The target is an HNH endonuclease family protein from Actinomycetes, possibly a single domain of it; HNH enzymes cut nucleic acids. Everything below, structures and outcomes alike, was computed by predictive models, and nothing was measured at the bench.

Target sequence: MSGTCDTRDEVLKRDGTGVTVDSNCEPTAGKWYSVDDATYITDDSAVDIDHIVPLSEAWKSGASSWTTAKREEFANNLSIAQLIAVSASSNRSKGDKDPASWKPTNTSVHCIYAREWIWVKYTYQLKLQSTEKTALQQMLAAC

The starting design is a 92-residue minibinder.

Starting design: EVDSDFKELMEFALESIRKWSKNLKKLDRSIDEAAKKALKKLEKKKGKKKLDEEEKKKLLKKIKREIRRNVFRKIYQVNKGMEQHFRREERQ

Backbone model:
């Protein structure tokens, strides 16, 4: 985002507690809470930066028609809820799945997860499939 | 197309913000559980240097506070940003 920090470094700083960085903006200390599986992490190598709406999902939902610059913005947009720090294991489980196929194992965050998904797709005018819409409505009922 | 169905879903999502008090209790319980799990993990890392009960309480309280701050910051960002974004789009 600014200076020498890349998008991953900015998210790790934003989403962590007690985060210190070296001169290359790489974390040297920090603690992260993965909301998706309710896991507290003290090793930055066990933390992934998740795209709430996966890049492949966006591609199928309309991003295939975007410019490369717009897809790059989508992948790096810190102004909306697109990027979060989560456990690598939860991120691997999610893959590129939508809410009809995968939901956070921490059911207490289903409300916010659905809102994050909706906000990202609304911002970028991406398509919703009917099963995806149904799953989002179900998750919002947990609010 | 996507626009009309999406507007309906977006409005439902915004309406749900007003109902969120029950979910906050469930979320707080999950944070308590996560903090306890984190404490056990940190004790394993220390090996045979165990914390006494007072040190455990202090560390648990600290972990819980750190998790709550991060989670509620995310909640605030999403709720506020979503409402402001939808209102700007309504004017266009």
């Amino acid at each position: 985002m600014s200076g020498t920090c890349d998008t991953r470094d900015e998210v790790l700083k934003r989403d962590g507690t007690g985060v210190t960085v070296d001169s290359n903006c790489e974390p040297t200390a920090g603690k992260w809470y993965s909301v998706d599986d309710a896991t507290y992490i003290t090793d930055d190598s066990a933390v992934d930066i998740d795209h709430i709406v996966p890049l492949s999902e966006a591609w199928k939902s309309g991003a295939s028609s975007w410019t490369t610059a717009k897809r790059e913005e989508f992948a790096n947009n810190l102004s909306i809820a697109q990027l979060i720090a989560v456990s690598a294991s939860s991120n691997r489980s999610k893959g590129d799945k939508d809410p009809a196929s995968w939901k956070p194992t921490n059911t207490s965050v289903h409300c916010i997860y659905a809102r994050e998904w909706i906000w990202v797709k609304y911002t970028y005018q991406l398509k919703l499939q009917s099963t995806e819409k149904t799953a989002l409505q179900q998750m919002l009922a947990a609010c | 197309e996507v626009d009309s169905d999406f507007k309906e879903l977006m409005e439902f999502a915004l309406e749900s913000i007003r109902k969120w008090s029950k979910n906050l209790k469930k979320l707080d319980r999950s944070i308590d559980e996560a903090a306890k799990k984190a404490l056990k993990k940190l004790e394993k890392k220390k090996g045979k240097k165990k914390l006494d009960e007072e040190e455990k309480k202090k560390l648990l309280k600290k972990i819980k506070r750190e998790i709550r701050r991060n989670v509620f910051r995310k909640i605030y960002q999403v709720n506020k940003g979503m409402e402001q974004h939808f209102r700007r789009e309504e004017r266009q």

Its three helices all touched the target. On helix 1, the binder's D5 and E8 formed salt bridges with the target's K133, while F6, L9 and M10 lay over a greasy patch that included the target's I118, Y122 and L128. Further along, S16 hydrogen bonded to the target's R115, and W20, in the following loop, sat by C111, I112 and C143. Helix 2 ran past the target's T107 and S108 towards Y33 and Y40. Helix 3 was the longest contact: I63 and I67 met the target's Y33 and Y40, E66 paired with K31, and the far end reached W119 and Y122.

In each round, one or two swaps were made on the reference, the best design so far. A swap was carried forward only if the prediction improved.

## Round 1: S16Y and I67L

S16Y on helix 1 and I67L on helix 3 were together predicted to be strongly damaging, so the reference stayed as it was. S16 had hydrogen bonded to the target's R115 through both its backbone and its side chain; Y16 kept only the contact with C143. L67 still lay against the target's Y33 and Y40, as I67 had. The lost hydrogen bonds may have mattered, but the pair cannot say which swap did the harm.

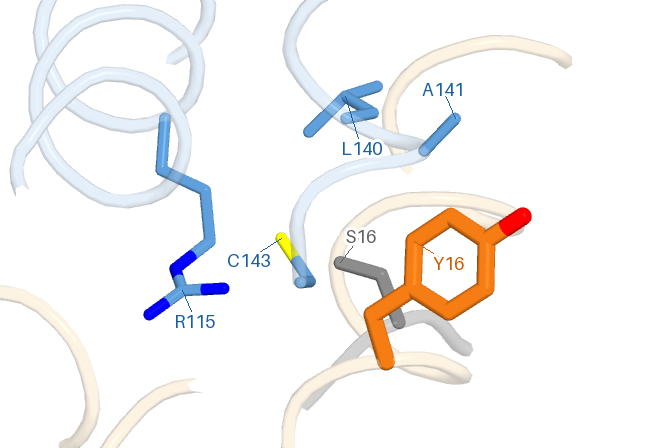
Close-up of S16Y, with the old side chain in gray, the new one in orange and the target's R115, L140, A141 and C143 in blue. In every panel, a dashed line is a polar contact in that particular model; the text follows the consensus of the predictions, so the two can differ.

## Round 2: L27S

L27S, on helix 2, sent computed binding down, and the reference was kept. L27 had rested against the target's S108, while the smaller, polar S27 only grazed it. Nearby, K26 lost its hydrogen bond to the target's T107, though S30 gained one to N106. A likely reason is that serine offered too little nonpolar surface here.

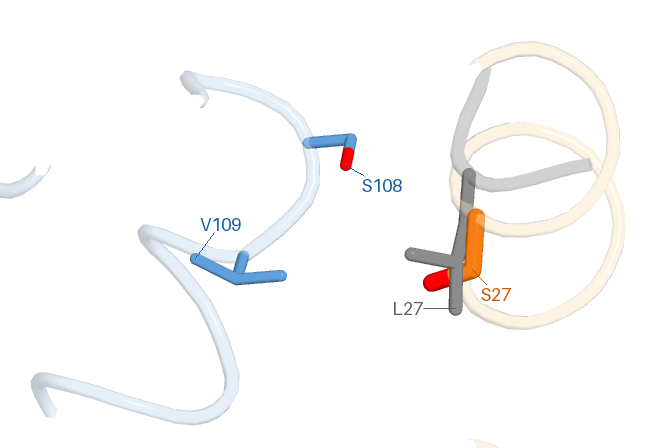
Close-up of L27S, with the target's S108 and V109.

## Round 3: K74L

K74L, on helix 3, was predicted to be neutral, and the reference did not change. K74 had lain along the target's V35 and I112; L74 settled against I84 and E116 instead. One set of contacts replaced another, which fits the flat result. Lysine has a long carbon chain, so it can behave partly like a greasy residue.

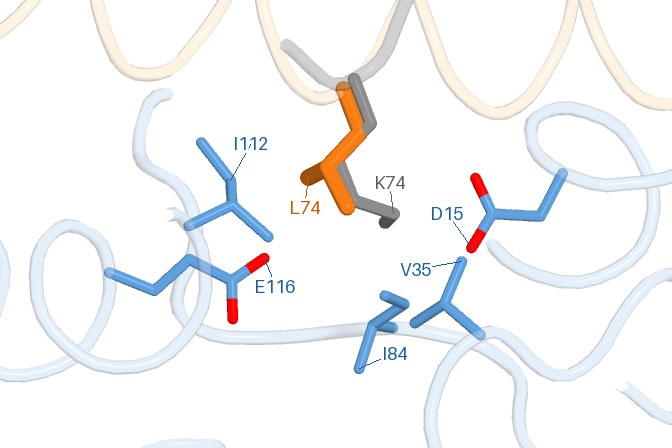
Close-up of K74L, with the target's D15, V35, I84, I112 and E116.

## Round 4: I67L

I67L, now tested alone, was predicted to be strongly deleterious, and the reference stood. It follows that this swap could account for the fall in round 1 by itself, leaving S16Y unjudged. Both I67 and L67 touched the target's Y33 and Y40, but neighboring I63 lost its contact with Y40, and H85 lost T123. Isoleucine and leucine are equally greasy, so side-chain shape is the likelier issue, though the contacts do not fully explain so large a drop.

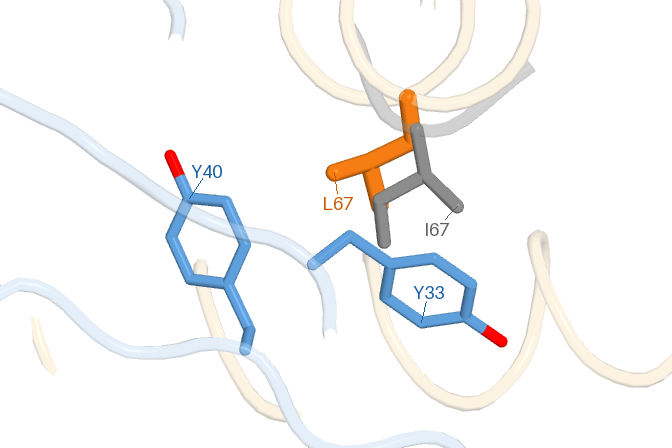
Close-up of I67L, with the target's Y33 and Y40.

## Round 5: I17V and A34K

I17V on helix 1 and A34K on helix 2 were jointly predicted to be strongly damaging; neither was kept. The shorter V17 nearly lost touch with the target's R115. K34 kept A38 but gave up Y33, which A34 had also touched. Elsewhere, S16 lost its backbone hydrogen bond to R115, and K26 lost T107. Lost bulk at 17 and added charge at 34 are both plausible causes, and the round does not separate them.

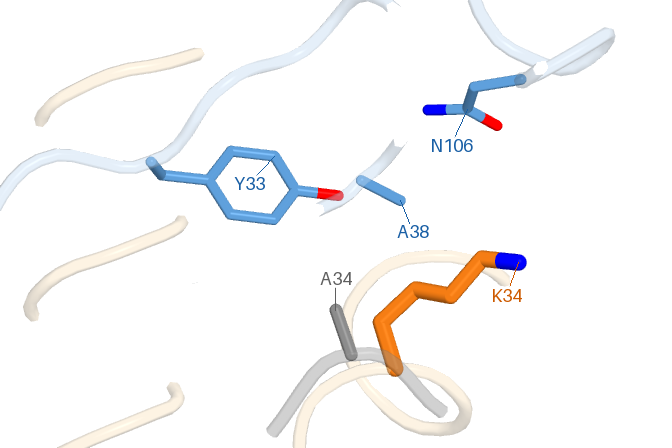
Close-up of A34K, with the target's Y33, A38 and N106.

## Round 6: M10F

M10F, on helix 1, was predicted to be beneficial, and F10 became part of the new reference. M10 had rested against the target's Y122 alone; F10 reached both Y122 and I118. On helix 3, Q77 and V78 also picked up contacts with W119. The probable gain is a broad aromatic face set against a greasy, aromatic patch.

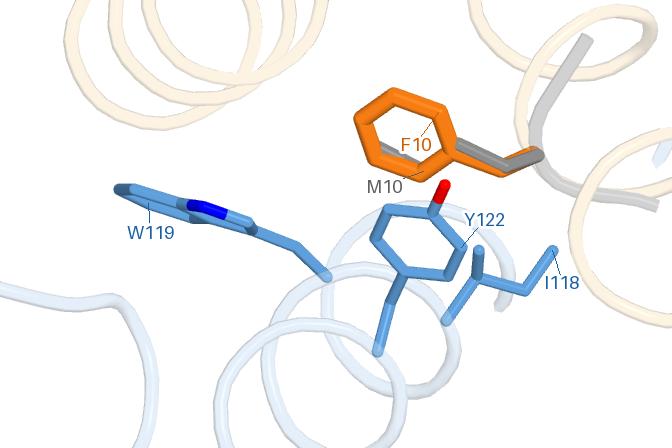
Close-up of M10F, with the target's I118, W119 and Y122.

## Round 7: K74Y and H85I

K74Y and H85I, both on helix 3, together lowered computed binding, so the reference kept K74 and H85. On paper the contacts looked richer. Y74 touched the target's V35, I84, I112 and E116, with a hydrogen bond to E116, where K74 had touched only I84. I85 added W119 to the Y122 contact that H85 already had. Against that, I17 lost R115. The contact list does not explain the result, a useful warning against simply counting neighbors.

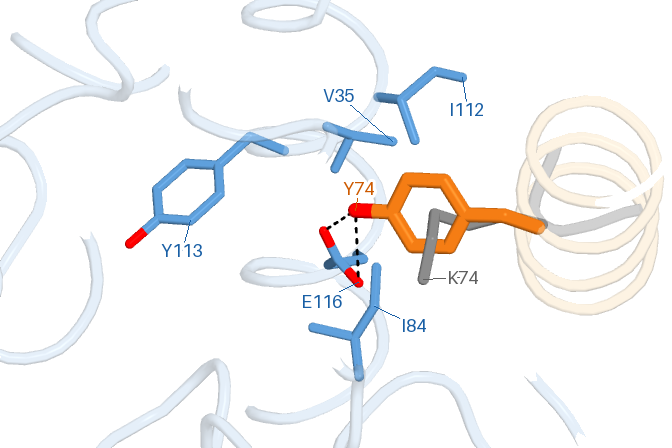
Close-up of K74Y, with the target's V35, I84, I112, Y113 and E116.

## Round 8: E1G

E1G, at the loose start of the chain, was predicted to be tolerated, with no real change, and the reference kept E1. Neither residue had a steady contact with the target. V2 lost its touch on the target's Y122, while K74 gained one on V35. A position that meets nothing has little to lose.

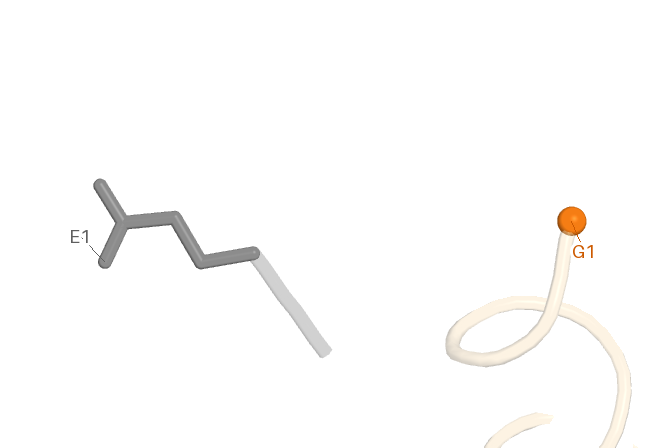
Close-up of E1G, with the old binder laid onto the new pose and no target residue near enough to be drawn.

## Round 9: L27V

L27V, back on helix 2, made no real difference to computed binding, and L27 remained in the reference. L27 had only grazed the target's S108 and V109 in this reference, and V27 rested against S108. Valine is smaller than leucine but still nonpolar, which probably explains why it passed where serine had not.

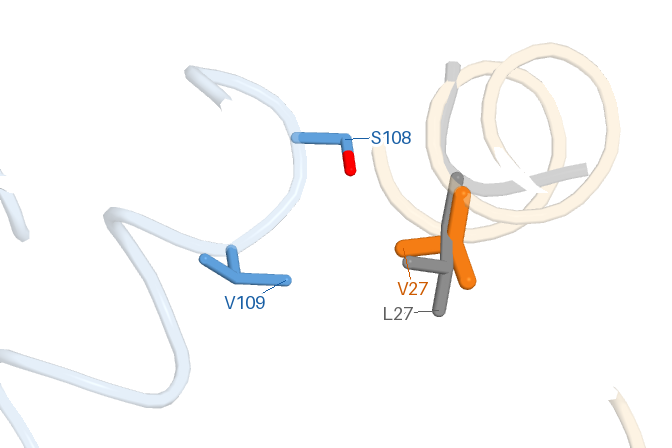
Close-up of L27V, with the target's S108 and V109.

## Round 10: K19M and N23R

K19M, in the loop after helix 1, and N23R, on helix 2, were together predicted to be deleterious, and the reference was unchanged. Residue 19 merely brushed the target's C143 before and after. N23's side chain had hydrogen bonded to the backbone of S108; R23's bonded to the backbone of A142 instead, and both touched C143. With one bond traded for another, the contacts leave the cause open, and neither swap can be blamed alone.

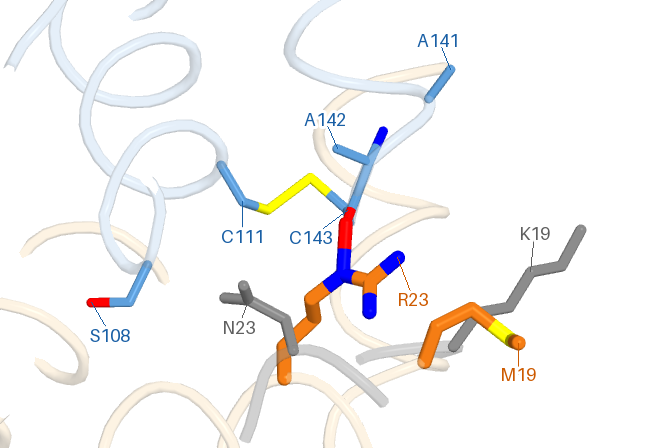
Close-up of N23R and K19M, with the target's S108, C111, A141, A142 and C143.

## Round 11: K26R

K26R, on helix 2, was predicted to be neutral, so K26 stayed. K26 had hydrogen bonded to the target's T107 and lain against T107 and S108. R26 let go of both and hydrogen bonded to the backbone of A142. Arginine is also long and positively charged, which may be why the new arrangement served about as well.

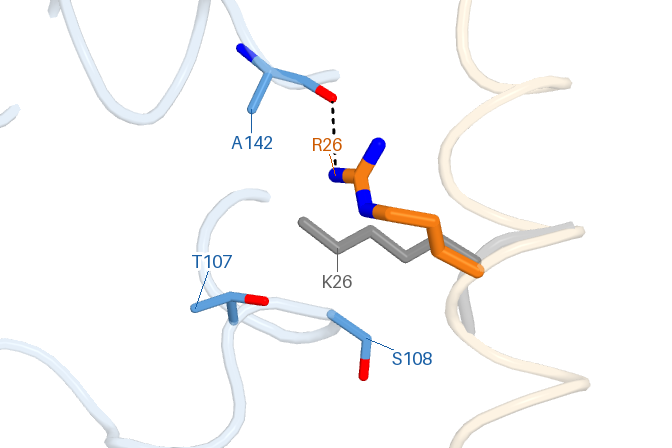
Close-up of K26R, with the target's T107, S108 and A142.

## Round 12: F10Y

F10Y, on helix 1, left computed binding about level, and the reference kept F10. Y10 held the target's I118 and Y122 and added W119, while N23 lost its hydrogen bond to the backbone of S108. The aromatic ring was preserved, which is probably what counted; the extra hydroxyl brought no clear benefit.

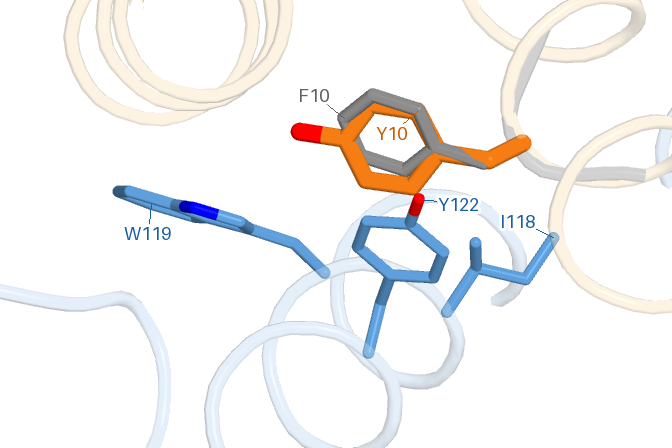
Close-up of F10Y, with the target's I118, W119 and Y122.

## Round 13: F10S

F10S, at the same position, was predicted to be damaging, and F10 was retained. S10 had no steady contact with the target, whereas F10 had covered I118 and Y122. D5 and E8 gained contacts with K133, but these did not make up the difference. A small polar residue probably left the greasy patch uncovered.

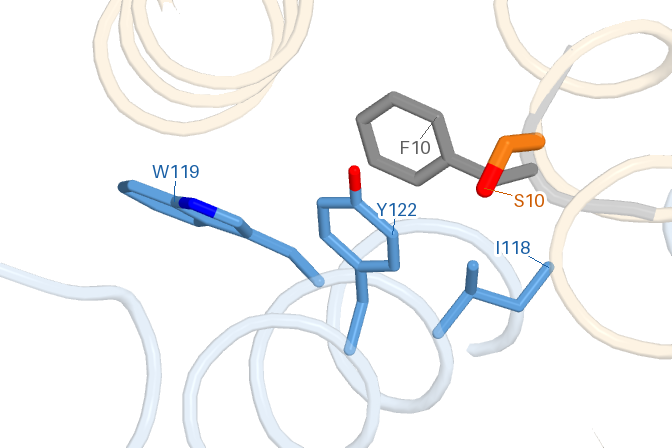
Close-up of F10S, with the target's I118, W119 and Y122.

## Round 14: L27E

L27E, on helix 2, was predicted to be strongly damaging, and the reference held. E27 still grazed the target's S108 but lost V109. Around it, S16 lost its backbone hydrogen bond to R115, and N23 lost its bond to the backbone of S108. A negative charge with no partner listed on the target is a likely burden here.

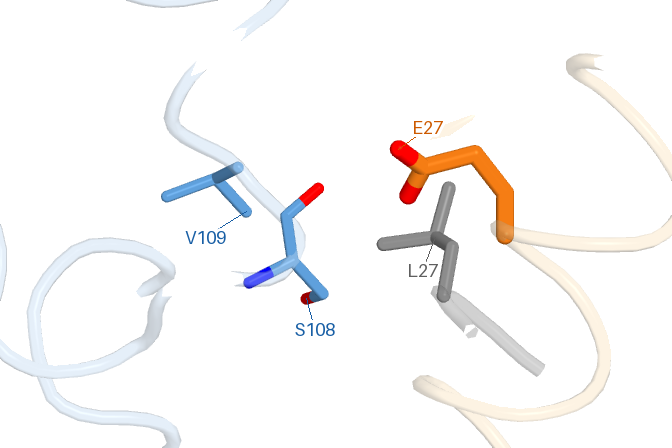
Close-up of L27E, with the target's S108 and V109.

## Round 15: A13D

A13D, on helix 1, was predicted to be deleterious, so A13 remained. D13 formed a salt bridge with the target's R115, yet it gave up A13's contact with I118 while still touching L140. The new salt bridge evidently did not pay for the swap; placing a charge beside greasy residues may have cost more.

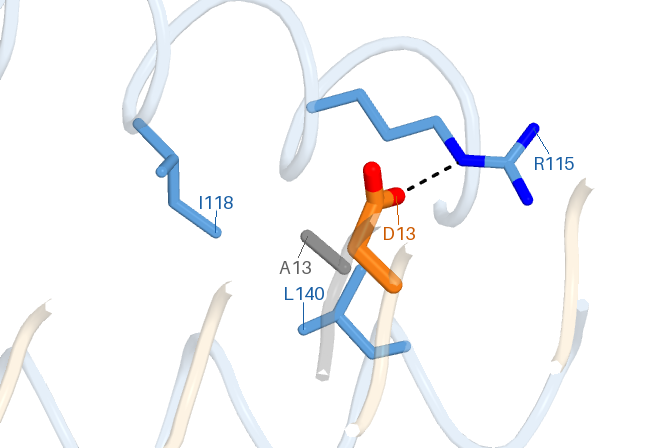
Close-up of A13D, with the target's R115, I118 and L140.

## Round 16: K62R and I67Y

K62R and I67Y, on helix 3, together sent computed binding sharply down, and neither was adopted. R62 kept the same positive charge near the target's K31. Y67 still met Y33 and Y40, but I63 lost Y40, and E66 lost its hydrogen bond to that residue. The larger Y67 may have disturbed its neighbors, although the paired swap leaves some doubt.

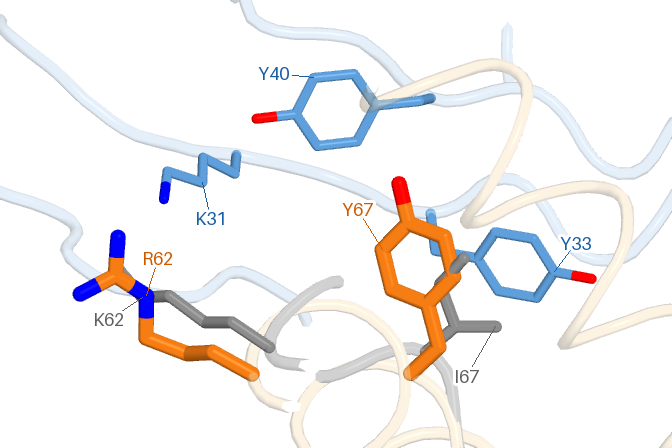
Close-up of I67Y and K62R, with the target's K31, Y33 and Y40.

## Round 17: F6M and F12E

F6M and F12E, both on helix 1, were together predicted to be advantageous and entered the reference. M6 kept the target's K121, Y122 and L128 and added I118. F12 had rested against L140; E12 hydrogen bonded to Q137 instead. D5 and E8 also gained contacts with K133, while Q77 and V78 lost W119. Methionine's flexibility and glutamate's polarity may each have helped, but the credit belongs to the pair.

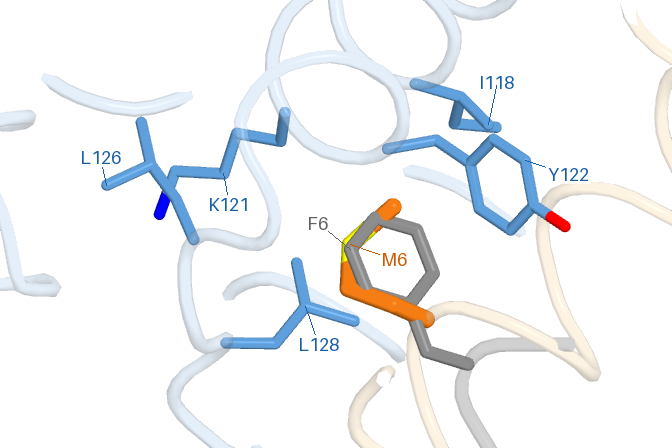
Close-up of F6M, with the target's I118, K121, Y122, L126 and L128.

## The final design

The best design overall was the one from round 17, carrying F6M, M10F and F12E. It was predicted to bind better than the starting design.

Final design: EVDSDMKELFEEALESIRKWSKNLKKLDRSIDEAAKKALKKLEKKKGKKKLDEEEKKKLLKKIKREIRRNVFRKIYQVNKGMEQHFRREERQ

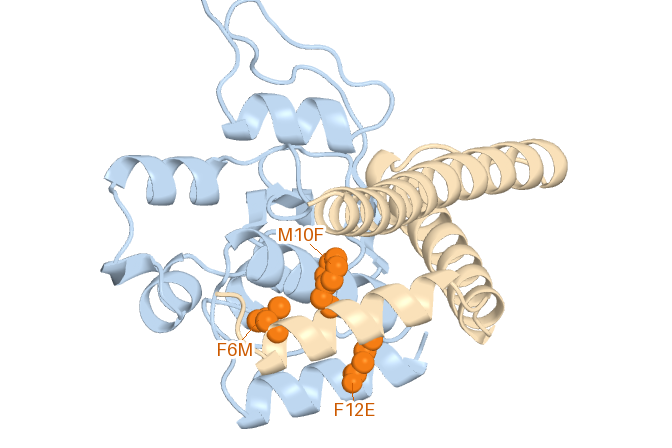
The whole final complex, with the target in pale blue, the binder in pale orange and the side chains that differ from the start shown as orange spheres.

## What this target wants from a binder

The predictions favor a helix 1 that covers the target's I118 and Y122 with nonpolar side chains. Position 10 gave the clearest lesson: an aromatic residue, F or Y, did better than M, and S lost the gain. Position 13 favored small, uncharged A over D, even though D found a salt bridge. M6 and E12 worked as a pair, so their separate worth is unknown.

On helix 2, position 27 favored a nonpolar side chain: L and V were equivalent, S was worse and E much worse. Position 26 accepted either K or R. On helix 3, I67 beside the target's Y33 and Y40 looked hardest to replace. L failed there alone, and Y failed alongside K62R. Position 74 took K or L equally well; Y was tried only with H85I, and that pair did worse.

The things to avoid are charge at 13 or 27, small polar residues at 10 or 27, and casual changes at 67. Positions 16, 17, 19, 23, 34 and 85 were changed only in losing pairs, so caution there is reasonable but unproven. Finally, new contacts did not guarantee a better prediction: salt bridges from E8 to the target's K133 appeared in losing rounds as well as in the last one.